A tyrosine on one helix of the target, an isochorismatase hydrolase from Pseudomonadota, meets two helices of a 77-residue minibinder at once. All structures and changes in binding described here come from computation, and none has been measured.

Target sequence: MTQSLSINPTTSALLLMDFQGFVLNNFLTPTAAAEVVSGAAKLLDAARASNMLTIHVTVDFRPGYPEISPRNKLFSYLKDNGVVVPGSEGMKIHPSLTPRDNEPVVVKHRIGAFNGTDLDLLLRARGIETLIVAGITTGGVVLSTVRQAFDLDYDLVVVTDACTDPDEQAHALLIDKILSGQATMTLTDDIESVLQR

Starting binder: LKKYKGNAYLYSIHLQMLKNLRDKIKQAVDADPGDAAARSQLELGNELVAIAEESGDSEVAAAMYRRLKDRVERDAQ

Predicted starting complex, target first:
Amino acid sequence: MTQSLSINPTTSALLLMDFQGFVLNNFLTPTAAAEVVSGAAKLLDAARASNMLTIHVTVDFRPGYPEISPRNKLFSYLKDNGVVVPGSEGMKIHPSLTPRDNEPVVVKHRIGAFNGTDLDLLLRARGIETLIVAGITTGGVVLSTVRQAFDLDYDLVVVTDACTDPDEQAHALLIDKILSGQATMTLTDDIESVLQR
Amino acid sequence: LKKYKGNAYLYSIHLQMLKNLRDKIKQAVDADPGDAAARSQLELGNELVAIAEESGDSEVAAAMYRRLKDRVERDAQ
């Protein structure tokens, strides 16, 4: 029996998470960055063509970084090294994925997309039941967001070739043995096929 | 064997940041082999990557990145 992925565009949302310049240029090789952006762009085109909600998730901070605790080793390090500068080109979403006016942008200040954001409010307001997840890194925003969304009773689809991590072994472990227990693992080609008529 | 000490998530990020900076310096050397400052930076960068990889330690990788970044910024003044 072939895979029977089923997606209702009116109750599904695409999450494109952390496809920003600072992530792409600092956390990935140029080849990995190009490949994951290409995957995300395919998903975005398919979602737009089927009139399915897309939510873009970004990391950003106010000038002076009031959201960054010195206890947070990741974000305090990125701040101290000038990696996450408010208003800089690095904070922009990759130009291939530029949000349209009807595509909300959620700004987060931690790894997971739900923590301290209005993401759940937006999803529930639109009657969303299924999340189609793409993002950088697999061990960061993808792991945190999928785990929390599972506990919030969302149906989950992870598009594995639109997720990436500088730790390839961690990526494979998460896809094959951890996230696969909470989400359907799929590829961009399968999403395109299911959404096309 | 000792690929991940301490915070493995931070280690992979810090190591990749260090490697990307070293590779950017390598591109500058390839474009202008006569640039002695860039060649010296590349030699340092390769040493710092080796140290970070042997350590498997996120704080070591972070420190090596900062050392290379500081050197590049100092030479650019």

That tyrosine is target Tyr77, surrounded by His14 and Met17 from binder helix 1 and Ala62 and Tyr65 from helix 3. Binder Ile13, Gln16 and Met17 gather around target Phe27, and binder Asn20 hydrogen-bonds to the target backbone nearby. Toward the start of helix 1, binder Tyr9 lies against target Leu74, Ile111, Gly139 and Gly140. This design is the first lead.

Trial 1 makes I13A+N20W, and the modelled interaction gets much weaker. In the current lead, binder Ile13 rests on target Phe27, while Asn20 hydrogen-bonds to the backbone of target Asn25, Asn26 and Leu28. The variant cannot be placed reliably. Alanine probably leaves a gap, and tryptophan cannot reproduce the bonds of a small amide, but their effects are not separated here.

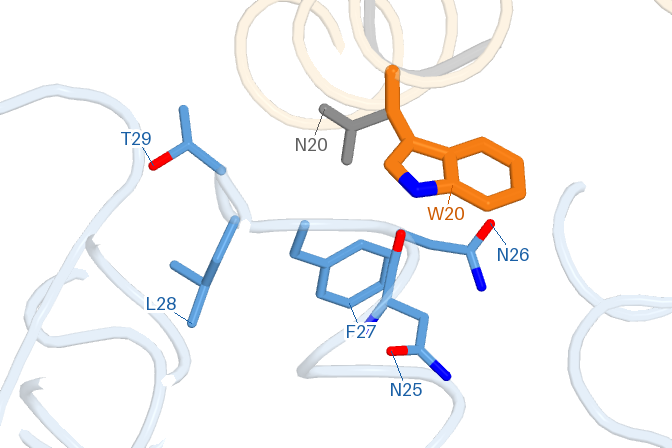
N20W laid onto the earlier design's pose near target Asn25, Asn26 and Leu28, with the old side chain gray, the new one orange and target residues blue. The close-ups each come from a single predicted structure, whose polar contacts are dashed; the text goes by what most predictions agree on, which may be fewer bonds.

Trial 2, E59I+Y65M+R66E on helix 3, comes out far behind in the prediction. Binder Tyr65 lies against target Tyr77 and Asn81, whereas methionine only grazes Tyr77. The faint contacts of positions 59 and 66 dwindle, and binder Met17 slips off target Phe27 and Leu78. Losing the aromatic ring may matter, as may placing a glutamate near target Asp80.

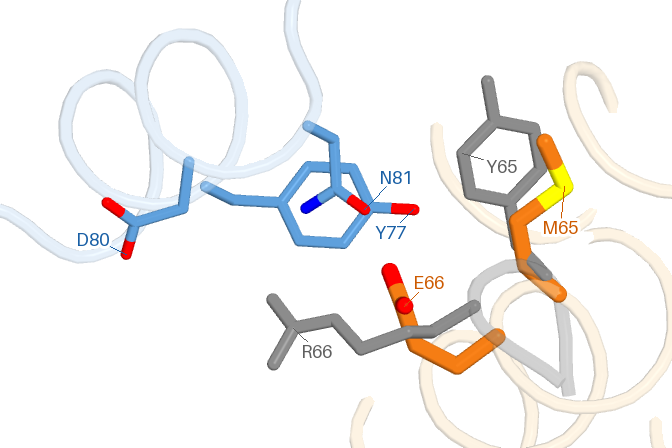
R66E and Y65M beside target Tyr77, Asp80 and Asn81.

Trial 3 introduces Y4H+M64E, for a predicted gain. Binder Tyr4, in a loop, touches and hydrogen-bonds to target Asp167, while histidine keeps no lasting contact. Position 64 on helix 3 stays off the target before and after, and binder Tyr9 leaves target Ile111. These lost contacts do not explain the gain. Both mutations pass into the current lead.

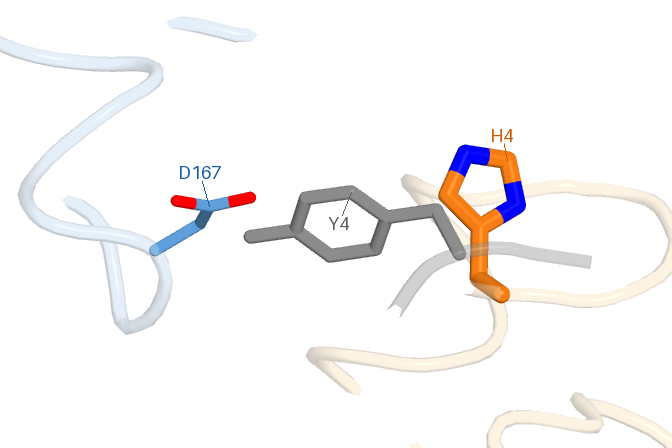
Y4H with target Asp167.

Trial 4 is R66K, which leaves the prediction about level. Binder Arg66 hydrogen-bonds to target Asn81 in this lead, and lysine keeps the charge while only brushing Tyr77 and Asn81. That bond seems to be worth little as arginine makes it, and the lead is unchanged.

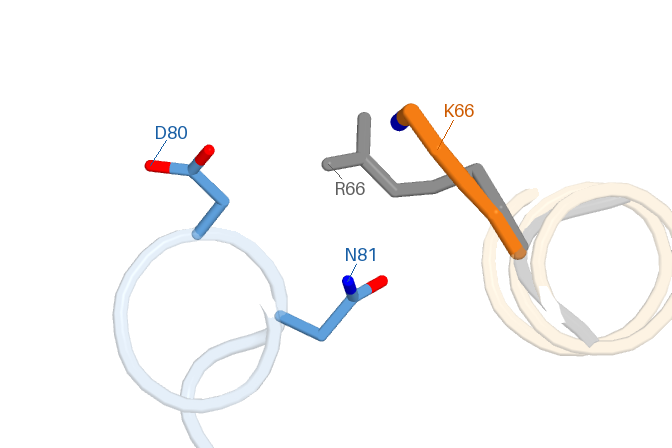
R66K near target Asp80 and Asn81.

With N20T in trial 5, the modelled interaction gets weaker. The hydrogen bonds from binder Asn20 to the backbone of target Asn25, Asn26 and Leu28 give way to glancing contact. An amide can donate and accept hydrogen bonds at separate atoms, and threonine's shorter, branched side chain probably cannot span the same backbone groups. Asn20 stays.

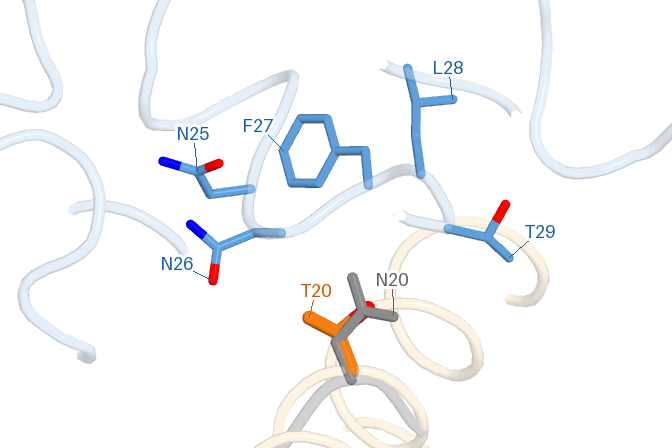
N20T along the target stretch from Asn25 to Thr29.

Trial 6 tests H14A on helix 1, with no clear predicted change. Alanine still touches target Tyr77, as histidine does. Binder Leu10 shifts from target Leu74 to Tyr77, while binder Ala62 loses its backbone hydrogen bond to Tyr77. The imidazole appears dispensable, perhaps because its neighbours adjust, but the mutation is not kept.

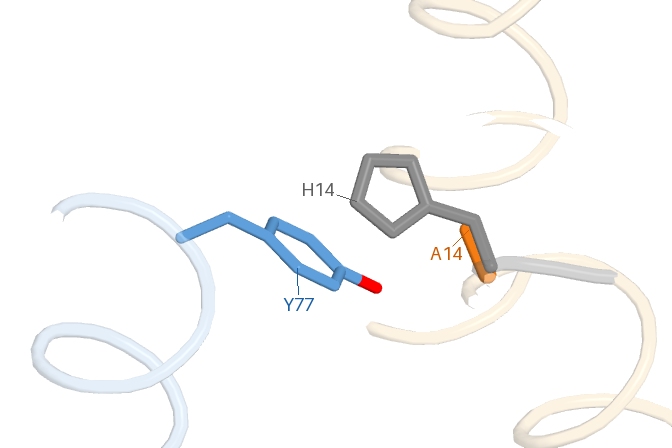
H14A next to target Tyr77.

Trial 7, A8S, comes out ahead in the prediction. Neither residue at this early helix 1 position holds a contact with the target, although the adjacent Tyr9 regains target Ile111. An indirect effect on how the helix sits is possible, but the contacts offer no firm explanation. Ser8 joins the current lead.

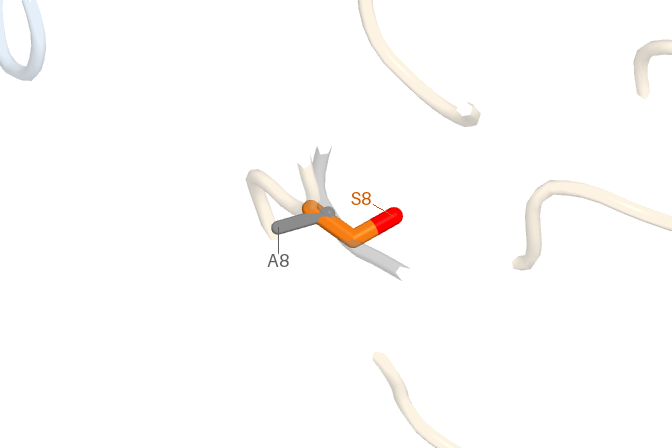
A8S, with no target residue close enough to be drawn.

Trial 8 pairs M17Y+E59D and brings a large predicted loss. Binder Met17 fits among target Asn26, Phe27, Tyr77 and Leu78, with a backbone hydrogen bond to Asn26, whereas Glu59 merely skims target Lys73. No dependable pose emerges for the variant. A rigid ring may not fit where flexible methionine does, though E59D could contribute.

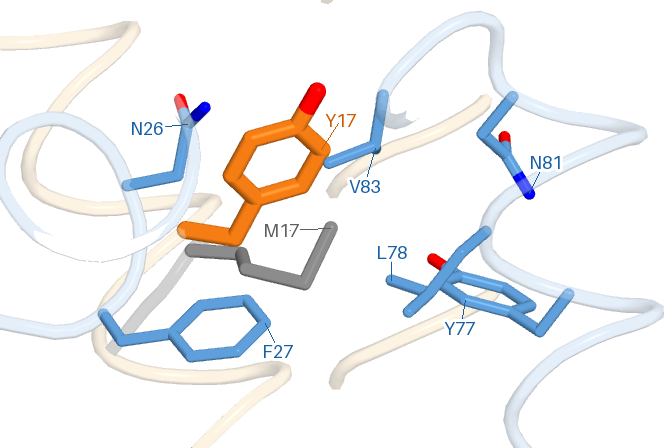
M17Y among target Asn26, Phe27, Tyr77 and Leu78.

In trial 9, H14A+A28K is expected neither to help nor to hurt. Binder Ala14 again keeps contact with target Tyr77, and Leu10 again moves onto that ring. Position 28, farther along helix 1, has no stable contact as alanine or lysine. The result agrees with trial 6, and neither mutation is adopted.

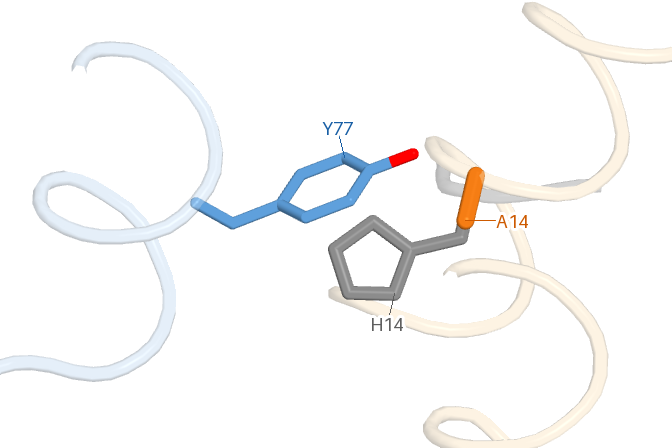
H14A and target Tyr77.

Trial 10 applies Y9R+R66W, and the modelled interaction becomes far weaker. In the current lead, binder Tyr9 covers target Ile111, Gly139 and Gly140, and Arg66 sits loosely by target Tyr77, Asp80 and Asn81. The variant has no trustworthy placement, so this trial cannot distinguish the effect of a new charge at 9 from that of a bulky ring at 66.

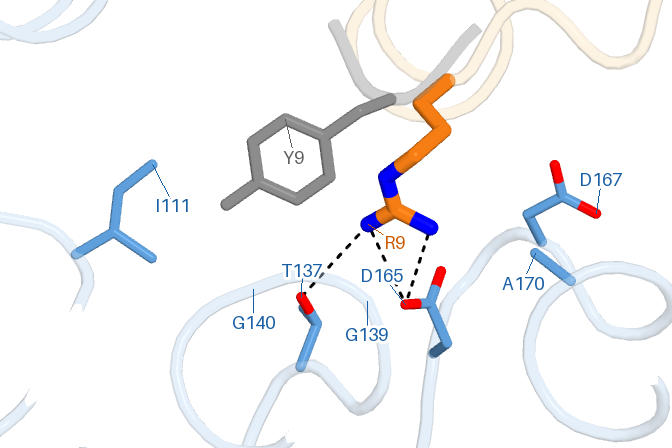
Y9R near target Ile111, Thr137, Gly139, Gly140 and Asp165.

Trial 11 reverses a charge on helix 1 with D23R, and predicted binding holds about steady. Binder Asp23 has no persistent partner, while the longer arginine reaches target Pro30. This extra touch at the rim apparently adds little, and the lead keeps aspartate.

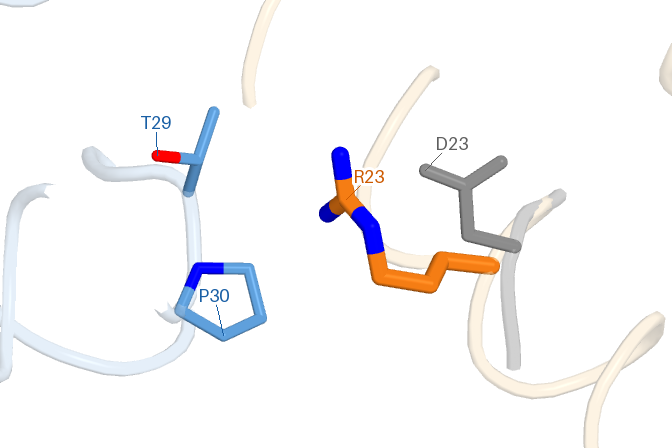
D23R beside target Thr29 and Pro30.

Trial 12, Q16I+M17I, is expected to hurt badly. Binder Gln16 lies against target Phe27, Leu28 and Pro166, and Met17 bridges target Phe27 and Tyr77. The variant finds no convincing pose. Isoleucine branches close to the backbone, so the pair probably lacks the reach of the original side chains, though neither mutation can be blamed individually.

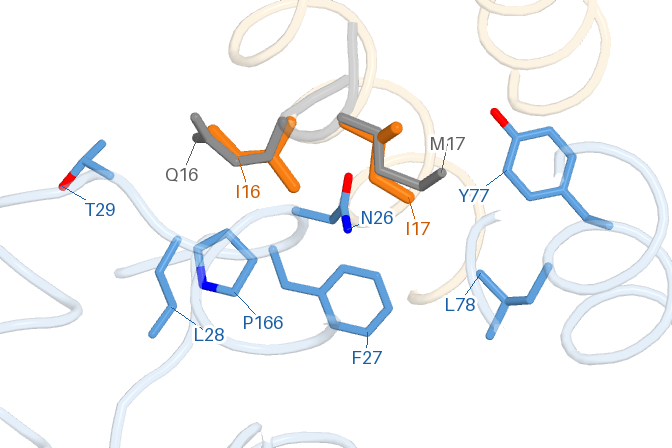
M17I and Q16I with target Phe27, Leu28, Tyr77 and Pro166.

Trial 13 takes Y9R alone and gives a predicted loss. Binder Arg9 forms a salt bridge with target Asp165 and a hydrogen bond to Thr137, and it retains contact with Gly139. However, it gives up target Ile111 and Gly140, and binder Gln16 leaves target Pro166. In this background, the polar bonds apparently do not repay the lost packing. The loss is milder than in trial 10, suggesting that Trp66 adds harm there.

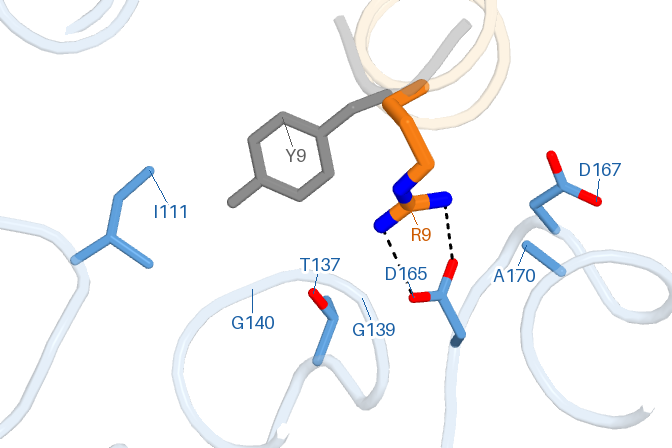
Y9R with target Ile111, Thr137, Gly139 and Asp165.

Trial 14 combines Y9W+L10Y+M17I and falls far behind in the prediction. Binder Trp9 keeps the tyrosine's contacts, reaches target Leu74, and hydrogen-bonds to Thr137 and Asp165. Binder Tyr10 touches Leu74 just as leucine does. Ile17, though, holds target Asn26 and Phe27 without reaching Tyr77 or Leu78, and the backbone bond from binder Ala62 to Tyr77 disappears. A loosened hold on Tyr77 may outweigh the richer contacts at position 9.

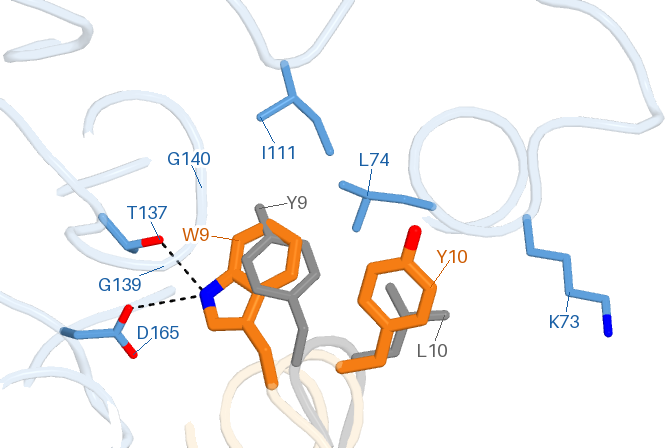
Y9W and L10Y near target Leu74, Ile111, Thr137 and Asp165.

For I13V+M17E in trial 15, the predicted loss is large. Both original binder residues touch target Phe27, and the variant's position on the target is uncertain. Valine shortens one hydrophobic contact, while glutamate would bring a charge among target Phe27, Tyr77 and Leu78. The cost of burying that charge is a plausible cause, though it is not isolated.

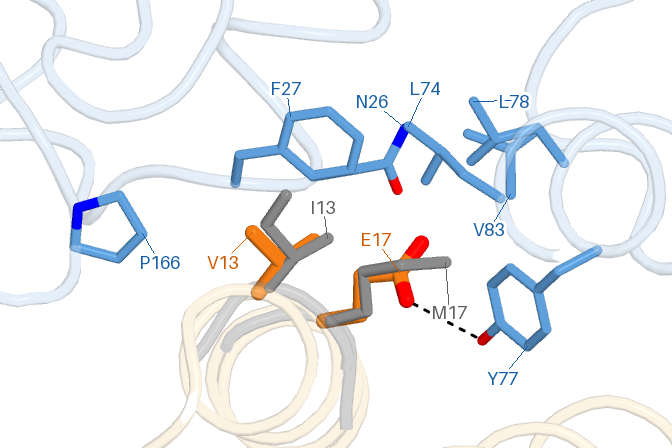
M17E and I13V around target Phe27, Tyr77 and Leu78.

Trial 16 makes N7Y+M17L+Y65H, which greatly weakens the modelled interaction. Binder Leu17 keeps target Asn26 and Tyr77 but misses Phe27 and Leu78. Binder His65 hydrogen-bonds to Tyr77 yet loses target Asn81, and loop position 7 gives up faint contacts with target Asp167 and Gln169. Read with trial 14, this suggests that branched residues at 17 reach only one of the rings that methionine bridges, although both trials carry other mutations.

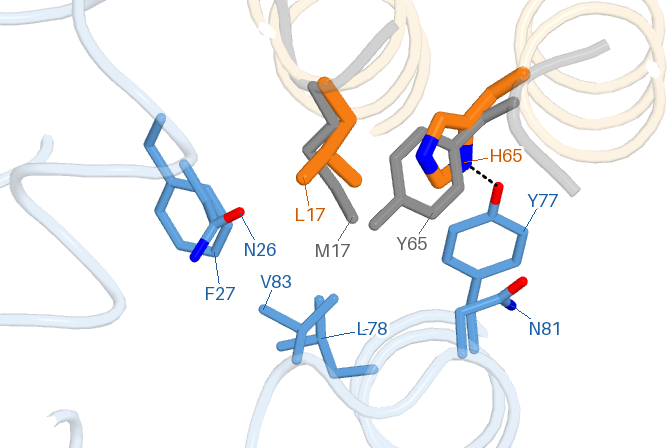
M17L and Y65H with target Asn26, Phe27, Tyr77 and Asn81.

Trial 17 brings together S8A+Y9R+R66T, and the modelled interaction gets stronger. Binder Arg9 again trades target Ile111 and Gly140 for the Asp165 salt bridge and Thr137 hydrogen bond, and now also lies against Asp165 and Asp167. Binder Thr66 touches and hydrogen-bonds to target Asn81, which arginine only brushes in the current lead, and the restored Ala8 grazes Asp167.

Elsewhere, binder Ile13, Gln16 and Tyr65 pick up target Pro166, Thr29 and Val83, respectively, while Leu10, Gln16 and Met17 let go of target Leu74, Pro166 and Leu78. Since Y9R alone is a predicted loss, the gain seems to depend on one or both accompanying mutations, but their shares are unknown. All three are carried forward.

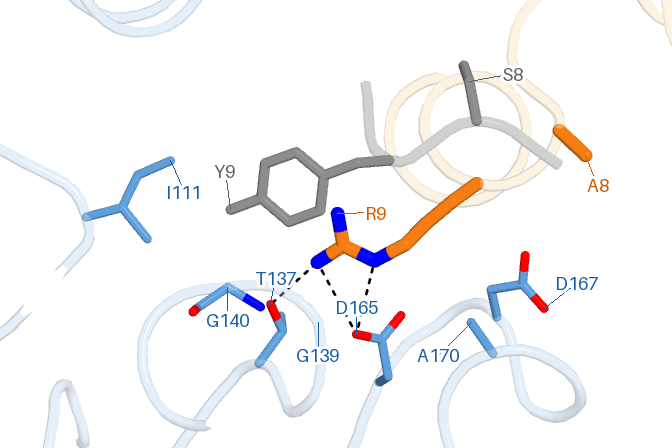
Y9R and S8A beside target Thr137, Gly139, Asp165 and Asp167.

Trial 18, R9K+S12N, lands far behind in the prediction. In the current lead, binder Arg9 bonds to target Thr137 and Asp165, and Ser12 sits against target Pro166 and Asp167. The variant yields no reliable pose. Lysine preserves the charge but lacks arginine's flat, multiply bonding guanidinium, and asparagine may crowd the target loop. Either could account for the loss.

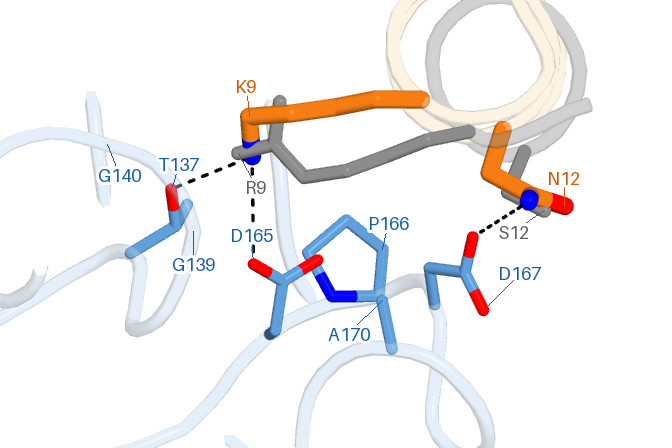
R9K and S12N near target Thr137, Asp165, Pro166 and Asp167.

The best design overall is that of trial 17, which comes out far ahead of the start in the prediction and has a confidently modelled interface. It carries Y4H+Y9R+M64E+R66T, with position 8 back at alanine.

Final binder: LKKHKGNARLYSIHLQMLKNLRDKIKQAVDADPGDAAARSQLELGNELVAIAEESGDSEVAAAEYTRLKDRVERDAQ

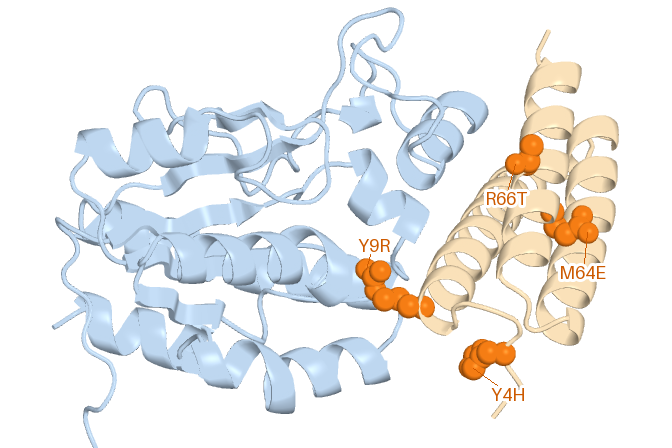
The whole final complex, with the target pale blue, the binder pale orange and side chains that differ from the start as orange spheres.

Against this target, the predictions favor a binder that links Phe27 to Tyr77 with a long, flexible, nonpolar side chain, here Met17, supported by hydrophobic Ile13 and the long Gln16. Every variant with a branched, aromatic or charged residue at 17 falls far behind, though always in company with other mutations. The cleanest evidence concerns binder position 20, where the small amide of asparagine bonds to the target backbone and threonine alone causes a predicted loss.

On helix 3, the favored arrangement has a small Ala62 and an aromatic Tyr65 against target Tyr77, with a compact, polar Thr66 at target Asn81. Binder position 9 can use tyrosine to cover target Gly139 and Gly140, or arginine to engage Thr137 and Asp165, but arginine comes out ahead only alongside Ala8 and Thr66. The neighbouring target loop is met by the binder's small Ser12.

Binder positions 14, 23 and 28 tolerate the substitutions tried, and His4 with Glu64 is favored for reasons the contacts do not show. The predictions argue against combinations that shrink Ile13, replace Tyr65, put tryptophan or glutamate at 66, or pair Lys9 with Asn12. New hydrogen bonds elsewhere are not expected to make up for a broken bridge between target Phe27 and Tyr77.